The target was an SRPBCC domain-containing protein from Bacteroidota.

Target sequence: MFQIFHDVDIKASASDIYKMITTEEGLNIWWTTKSSGTPQINQQYNFYFTDDYDWYARVIDCETDKFINFKLEKADKDWISTSLKFEIIPKDTTTNMLRFEHIGWKQANDHFRRTNFCWGQYLAIMKKWLEK

Starting nanobody, numbered sequentially along the chain: QVQLQESGGGLVQAGGSLRLSCAASGRTISNYAMGWYRQAPGKERELVATIFGEDYIEYADSVRGRFTIARDNAKNTVYLQMNSLNPEDTAVYYCNAALPMFADRKGANYWGQGTQVTVSS

Every structure and binding outcome here was predicted by computer, and none was measured.

## Candidate 1: F52R+F102R

From what the model said, F52R+F102R likely diminished binding severely compared with the starting design. The binder's F52, in CDR2, had rested against the target's Q121, Y122 and I125, while F102, in CDR3, had sat among the target's aromatic F49, Y53 and W55. With both rings replaced by arginine, the model could no longer place the binder reliably. Bringing charge into these largely nonpolar sites was plausibly costly, though we could not divide the blame between them. The starting design remained the current lead.

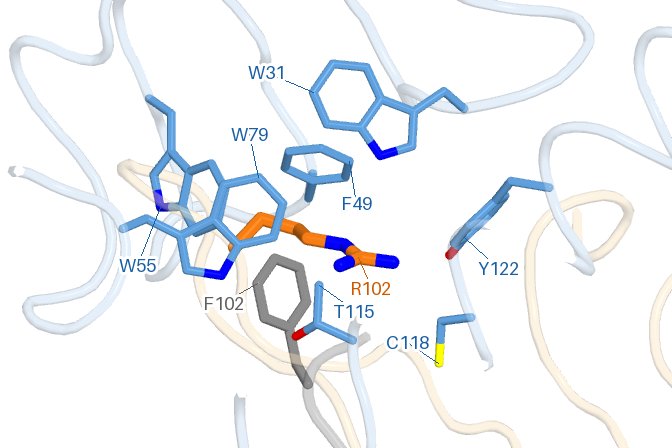
F102R laid onto the earlier design's pose near target residues F49, W55 and W79, with the old side chain gray, the new one orange and the target blue. Here and below, any dashes link polar atoms that lie close in one sampled model; the description keeps to bonds found in a majority of the models.

## Candidate 2: G53V+M101V

The model suggested that G53V+M101V left affinity for the target far lower than before, and again it found no trustworthy arrangement for the complex. The binder's M101 had reached from CDR3 into a cluster formed by the target's W31, F49, W79 and Y122. Valine, short and branched, probably could not match that reach. In CDR2, G53 had only grazed the target's I125, but glycine permits backbone shapes that valine resists, so either mutation could have been responsible. Neither was kept.

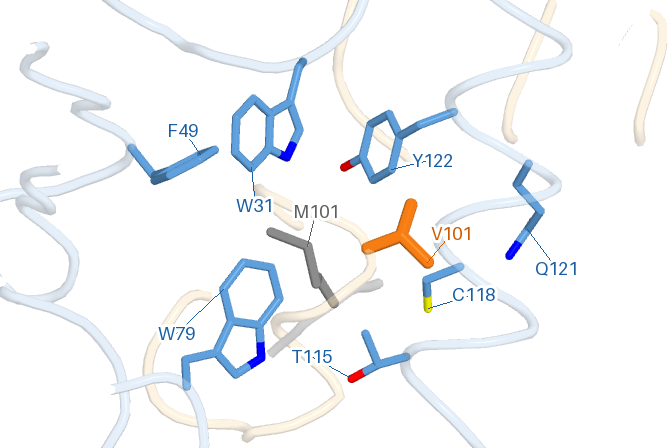
M101V with target residues W31, F49, W79 and Y122.

## Candidate 3: Y56E

The Y56E variant was predicted to be a weaker binder than the current lead. The CDR2 tyrosine had lain against Q121 and A124 on a target helix. Glutamate offered a hydrogen bond to Q121 but gave up that packing. Farther away, the binder's M101 gained contact with the target's C118, while the binder's R27, R105 and K106 lost contacts with the target's Y48, H111 and Y53, respectively. The result suggested that covering this stretch of helix was worth more than a new polar bond, and we stayed with the starting design.

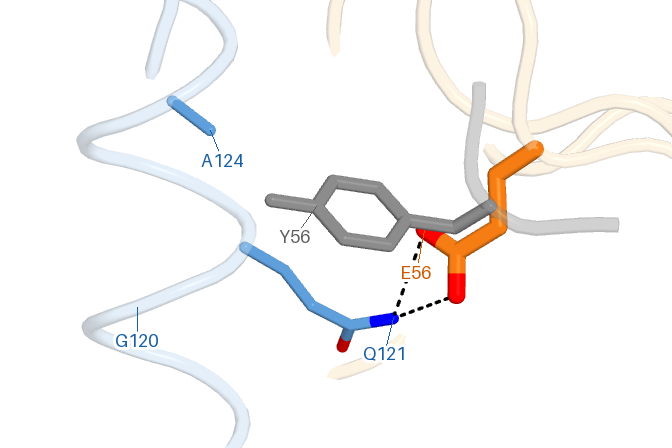
Y56E with target residues G120, Q121 and A124.

## Candidate 4: Y56F

Y56F, compared with the current lead, was predicted to enhance affinity for the target. Phenylalanine lay against the target's Q121 and A124 just as tyrosine had, so the contacts alone did not explain the gain. One reading was that the ring did the useful work, while the hydroxyl, with no evident partner on the target, carried a cost for being partly shielded from water. This candidate became the current lead.

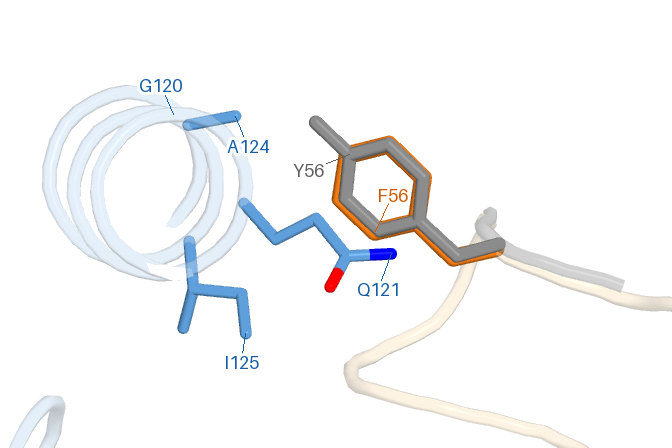
Y56F with target residues Q121, A124 and I125.

## Candidate 5: S30F+F102M

Applied to this binder, S30F+F102M was predicted to be roughly neutral for binding the target. In CDR1, the new phenylalanine only skimmed the target's N28 and I29, as serine had. In CDR3, methionine held on to the target's Y53 and W55 but let go of F49. Its neighbor M101 traded the target's F49 and W55 for C118 and W119, and the binder's N31 gained a backbone hydrogen bond with the target's Y122. These gains and losses may have canceled out, and the current lead stood.

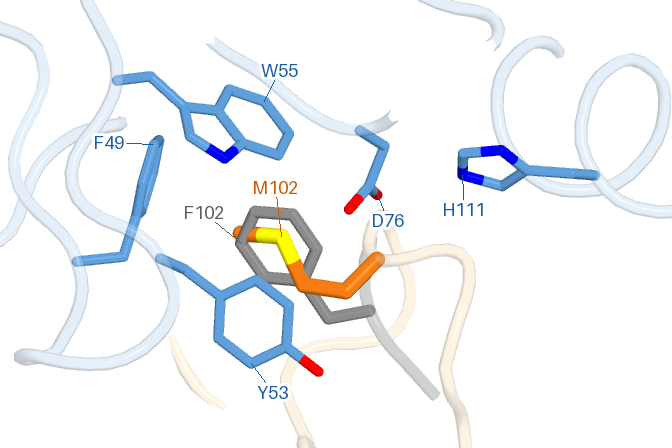
F102M with target residues F49, Y53 and W55.

## Candidate 6: S30F+D104A

From what the model said, S30F+D104A likely diminished binding. This time the binder's F30 did settle against the target's N28 and I29. In CDR3, however, D104 had hydrogen-bonded to the target's H111 and leaned on both H111 and R114, whereas alanine made no lasting contact. The binder's R105 also lost its salt bridge to the target's D78, and exchanged packing against H111 for a hydrogen bond. Disruption of this polar network seemed the likelier cause, although D104A was not tested alone. Both mutations were set aside.

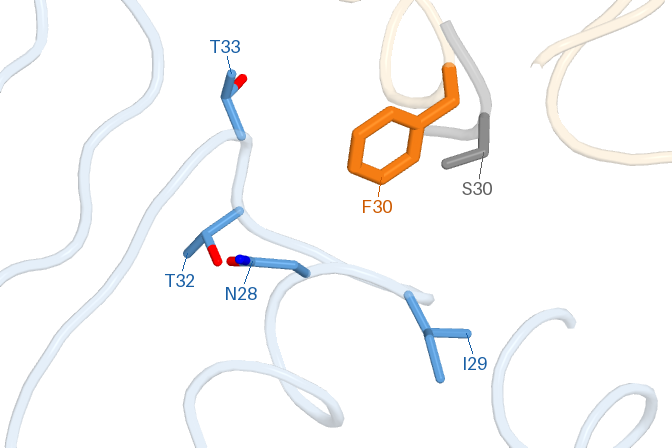
S30F with target residues N28, I29, T32 and T33.

## Candidate 7: N31L+F56L

The model suggested that N31L+F56L left affinity for the target much lower than before. The binder's N31, in CDR1, had hydrogen-bonded to the target's backbone at W31 and T32. Leucine made nonpolar contact with the target's W30, W31 and I125, but its side chain could not supply those bonds. At binder position 56, leucine still met the target's Q121 but no longer covered A124, and in CDR3, A103 came away from the target's R114. Lost hydrogen bonds and the loss of a flat ring could both have mattered. The Y56F design remained the current lead.

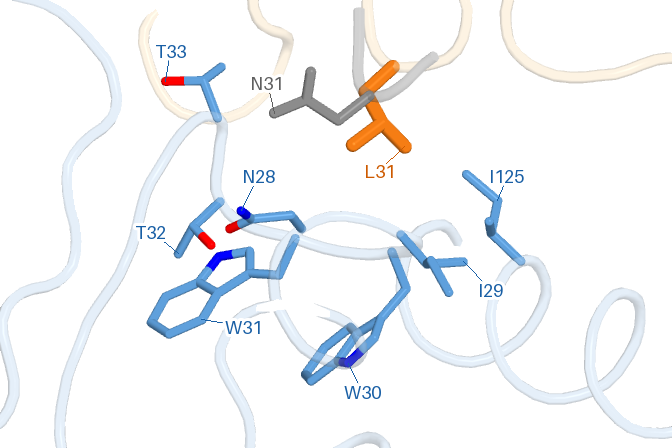
N31L with target residues W30, W31, T32 and I125.

## Candidate 8: F56I+R105Y

The F56I+R105Y variant was predicted to be a far weaker binder than the current lead. Isoleucine made only glancing contact with the target's Q121 and none with A124. In CDR3, R105 had formed salt bridges with the target's D76 and D78 and lain against Y53 and H111, while tyrosine rested against the target's R114 instead. The loop's other contacts shifted too, with P100 and M101 gaining backbone hydrogen bonds and M101 leaving the target's F49 and W55. Poorer coverage of the helix and the missing salt bridges were both plausible causes, and the pair was dropped.

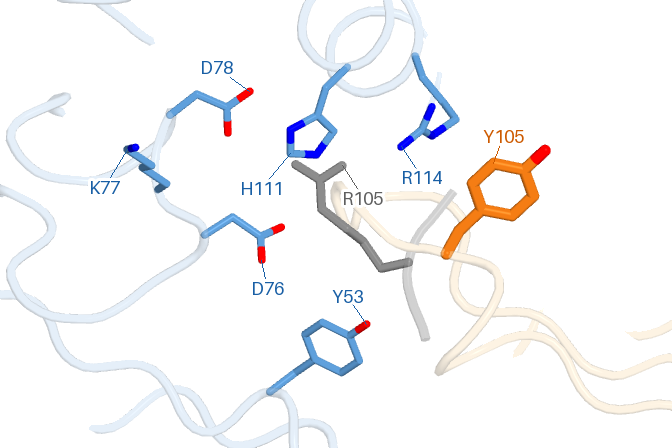
R105Y with target residues Y53, D76, D78, H111 and R114.

## Candidate 9: S30F+Y32F

S30F+Y32F, compared with the current lead, was predicted to enhance affinity for the target. The binder's F30 nestled against the target's I29, a natural nonpolar partner that serine had hardly reached. F32, also in CDR1, brushed the target's T33 and F49 much as tyrosine had. Elsewhere, the binder's N31 gained a backbone hydrogen bond with the target's Y122 and the binder's Y110 met the target's T50, while M101 lost touch with the target's W55. A better-seated CDR1 was a reasonable explanation, but neither mutation could claim sole credit. Both joined Y56F in the current lead.

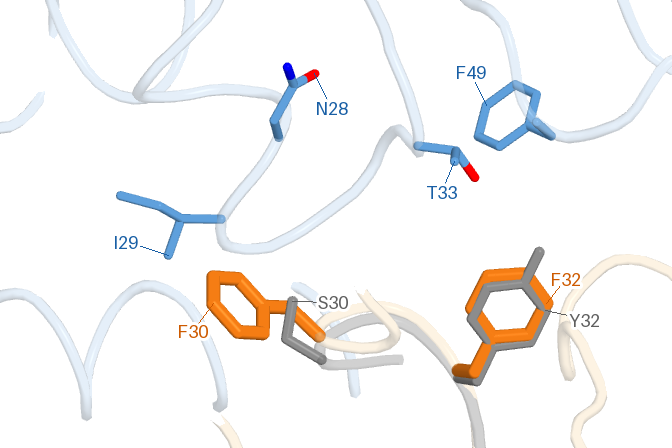
S30F+Y32F with target residues N28, I29, T33 and F49.

## Candidate 10: T28N+F102M

Applied to this binder, T28N+F102M was predicted to be beneficial for binding the target. In CDR1, T28 had made no persistent contact, and asparagine only just reached the target's T33. The binder's M102 now engaged the target's F49 as well as Y53 and W55, and both it and P100 formed backbone hydrogen bonds with the target's R114. The binder's Q1 and F32 also picked up the target's D51 and T50, respectively. In exchange, D104 lost its hold on the target's H111, and R105 left the target's Y53.

A flexible methionine may have let CDR3 settle differently. Yet F102M had been part of a neutral pair in candidate 5, so any benefit could have depended on T28N or Y32F. Both mutations were carried into the current lead.

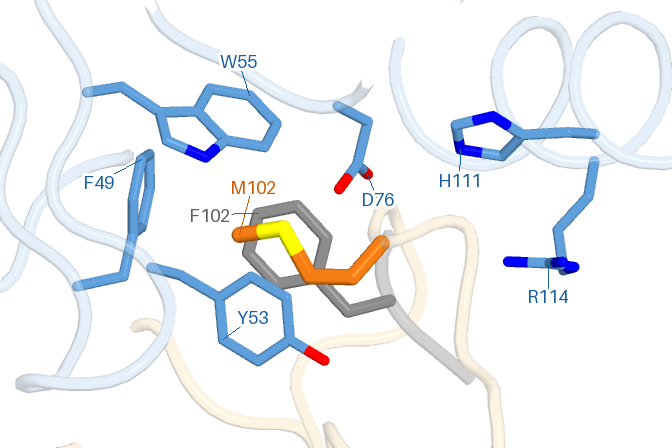
F102M with target residues F49, Y53, W55 and R114.

## Candidate 11: Y110W

From what the model said, Y110W likely diminished binding. This CDR3 tyrosine had rested on the target's T50 and hydrogen-bonded to T50 and D52. Tryptophan preserved the packing but lost the bonds. The binder's P100 also parted from the target's R114 and C118, although M102 gained contacts with the target's D76, W79 and H111. Unlike the hydroxyl at binder position 56, this one had polar partners and appeared to be useful. We kept the tyrosine.

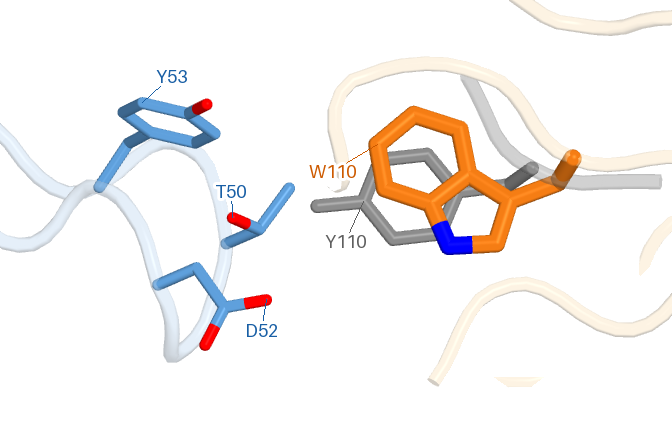
Y110W with target residues T50, D52 and Y53.

## Candidate 12: F32L

The model suggested that F32L left affinity for the target lower than before. In the current lead, the binder's F32 lay against the target's T50, whereas leucine found no stable contact with the target. Being nonpolar was apparently not enough here, and the site probably needed the length and flat face of an aromatic ring. Phenylalanine stayed.

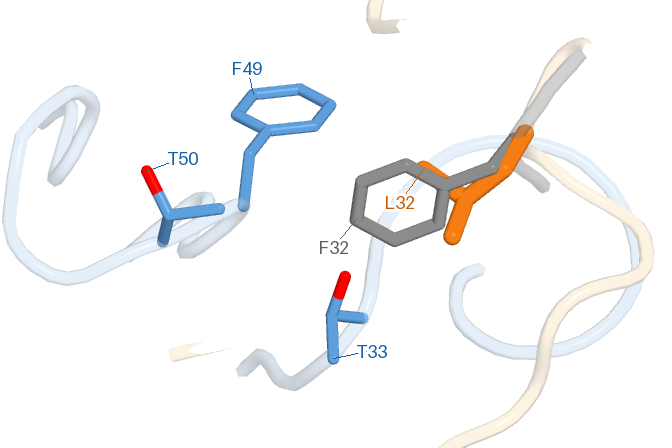
F32L with target residues T33, F49 and T50.

## Candidate 13: F52Y+D55E

The F52Y+D55E variant was predicted to be a weaker binder than the current lead. Tyrosine retained the contacts with the target's Q121, Y122 and I125 and added a hydrogen bond to Y122. The binder's E55, like the aspartate before it in CDR2, formed a salt bridge with the target's K128, but neighboring E54 lost its own bridge to that lysine. The binder's Q1 gained a hydrogen bond to the target's D52. The longer acid may have displaced its neighbor, or the new hydroxyl may have been costly to bury. Neither mutation was retained.

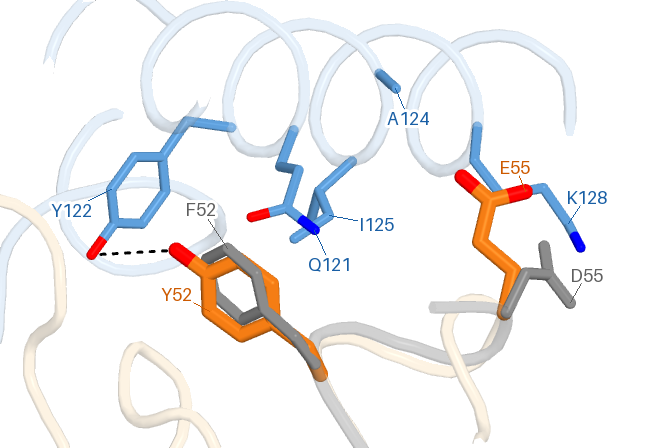
F52Y+D55E with target residues Q121, Y122, I125 and K128.

## Candidate 14: F30V+P100L

F30V+P100L, compared with the current lead, was predicted to reduce affinity for the target. Valine scarcely reached the target's I29, where phenylalanine had made firm contact. In CDR3, leucine extended the packing from the target's C118 to Q121 and Y122, but the backbone hydrogen bond between P100 and the target's R114 disappeared. The binder's N31 and M101 also lost backbone bonds, with the target's Y122 and H111, even as L99 and M101 found new aromatic partners. Proline may have been holding the loop in a useful shape, though the smaller residue at position 30 could also have contributed. The current lead was unchanged.

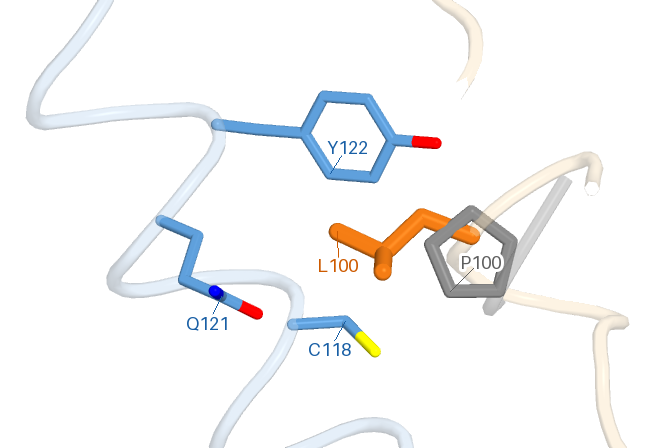
P100L with target residues C118, Q121 and Y122.

## Candidate 15: F52L+E54V

Applied to this binder, F52L+E54V was predicted to be about neutral for binding the target. Leucine met the same target residues as phenylalanine: Q121, Y122 and I125. Valine gave up the salt bridge to the target's K128 but packed against that lysine, and the binder's F56 gained contact with the target's I125. The binder's Q1 traded contact with the target's D51 for a hydrogen bond to D52. Nonpolar packing may have made up for the missing bridge, particularly with the binder's D55 still present. The pair was not adopted.

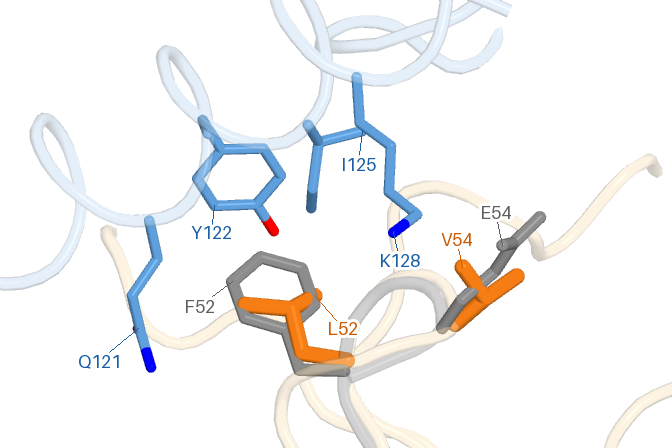
F52L+E54V with target residues Q121, Y122, I125 and K128.

## What the target wanted

The best design overall was candidate 10, carrying T28N+S30F+Y32F+Y56F+F102M. It was predicted to bind far better than the starting nanobody, and the model was confident in its interface.

Final sequence: QVQLQESGGGLVQAGGSLRLSCAASGRNIFNFAMGWYRQAPGKERELVATIFGEDFIEYADSVRGRFTIARDNAKNTVYLQMNSLNPEDTAVYYCNAALPMMADRKGANYWGQGTQVTVSS

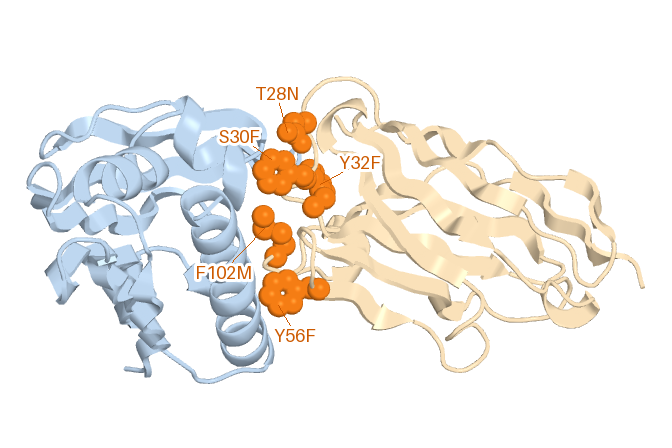
The whole final complex, with the target pale blue, the binder pale orange and the side chains that differ from the start as orange spheres.

In CDR3, the predictions favored long nonpolar side chains against the target's aromatic residues. The binder's M101 lay against the target's W79, C118, W119 and Y122, and M102 against F49, Y53 and W55, where phenylalanine had also served. The binder's stretch from P100 to A103 made backbone hydrogen bonds with the target's D76, H111 and R114, and Y110 offered its hydroxyl to the target's T50 and D52. D104 and R105 were best left alone on the evidence available, although their original polar contacts did not persist in the final model.

In CDR2, the predictions favored phenylalanine at 56 over the target's Q121 and A124, a nonpolar residue at 52 against the target's Y122 and I125, and aspartate at 55 beside the target's K128. In CDR1, they favored phenylalanines at 30 and 32 for the target's I29 and T50, with N31 between them bonding to the target's backbone.

The clearest things to avoid, because each lowered predicted affinity on its own, were glutamate at binder position 56, leucine at 32 and tryptophan at 110. Pairs of mutations also argued, less specifically, against arginine at 52 or 102, valine at 53 or 101, leucine or isoleucine at 56, and replacing N31 or P100. Across the interface, the predictions favored nonpolar side chains shaped to cover the target's surface, with polar groups where they had well-placed partners.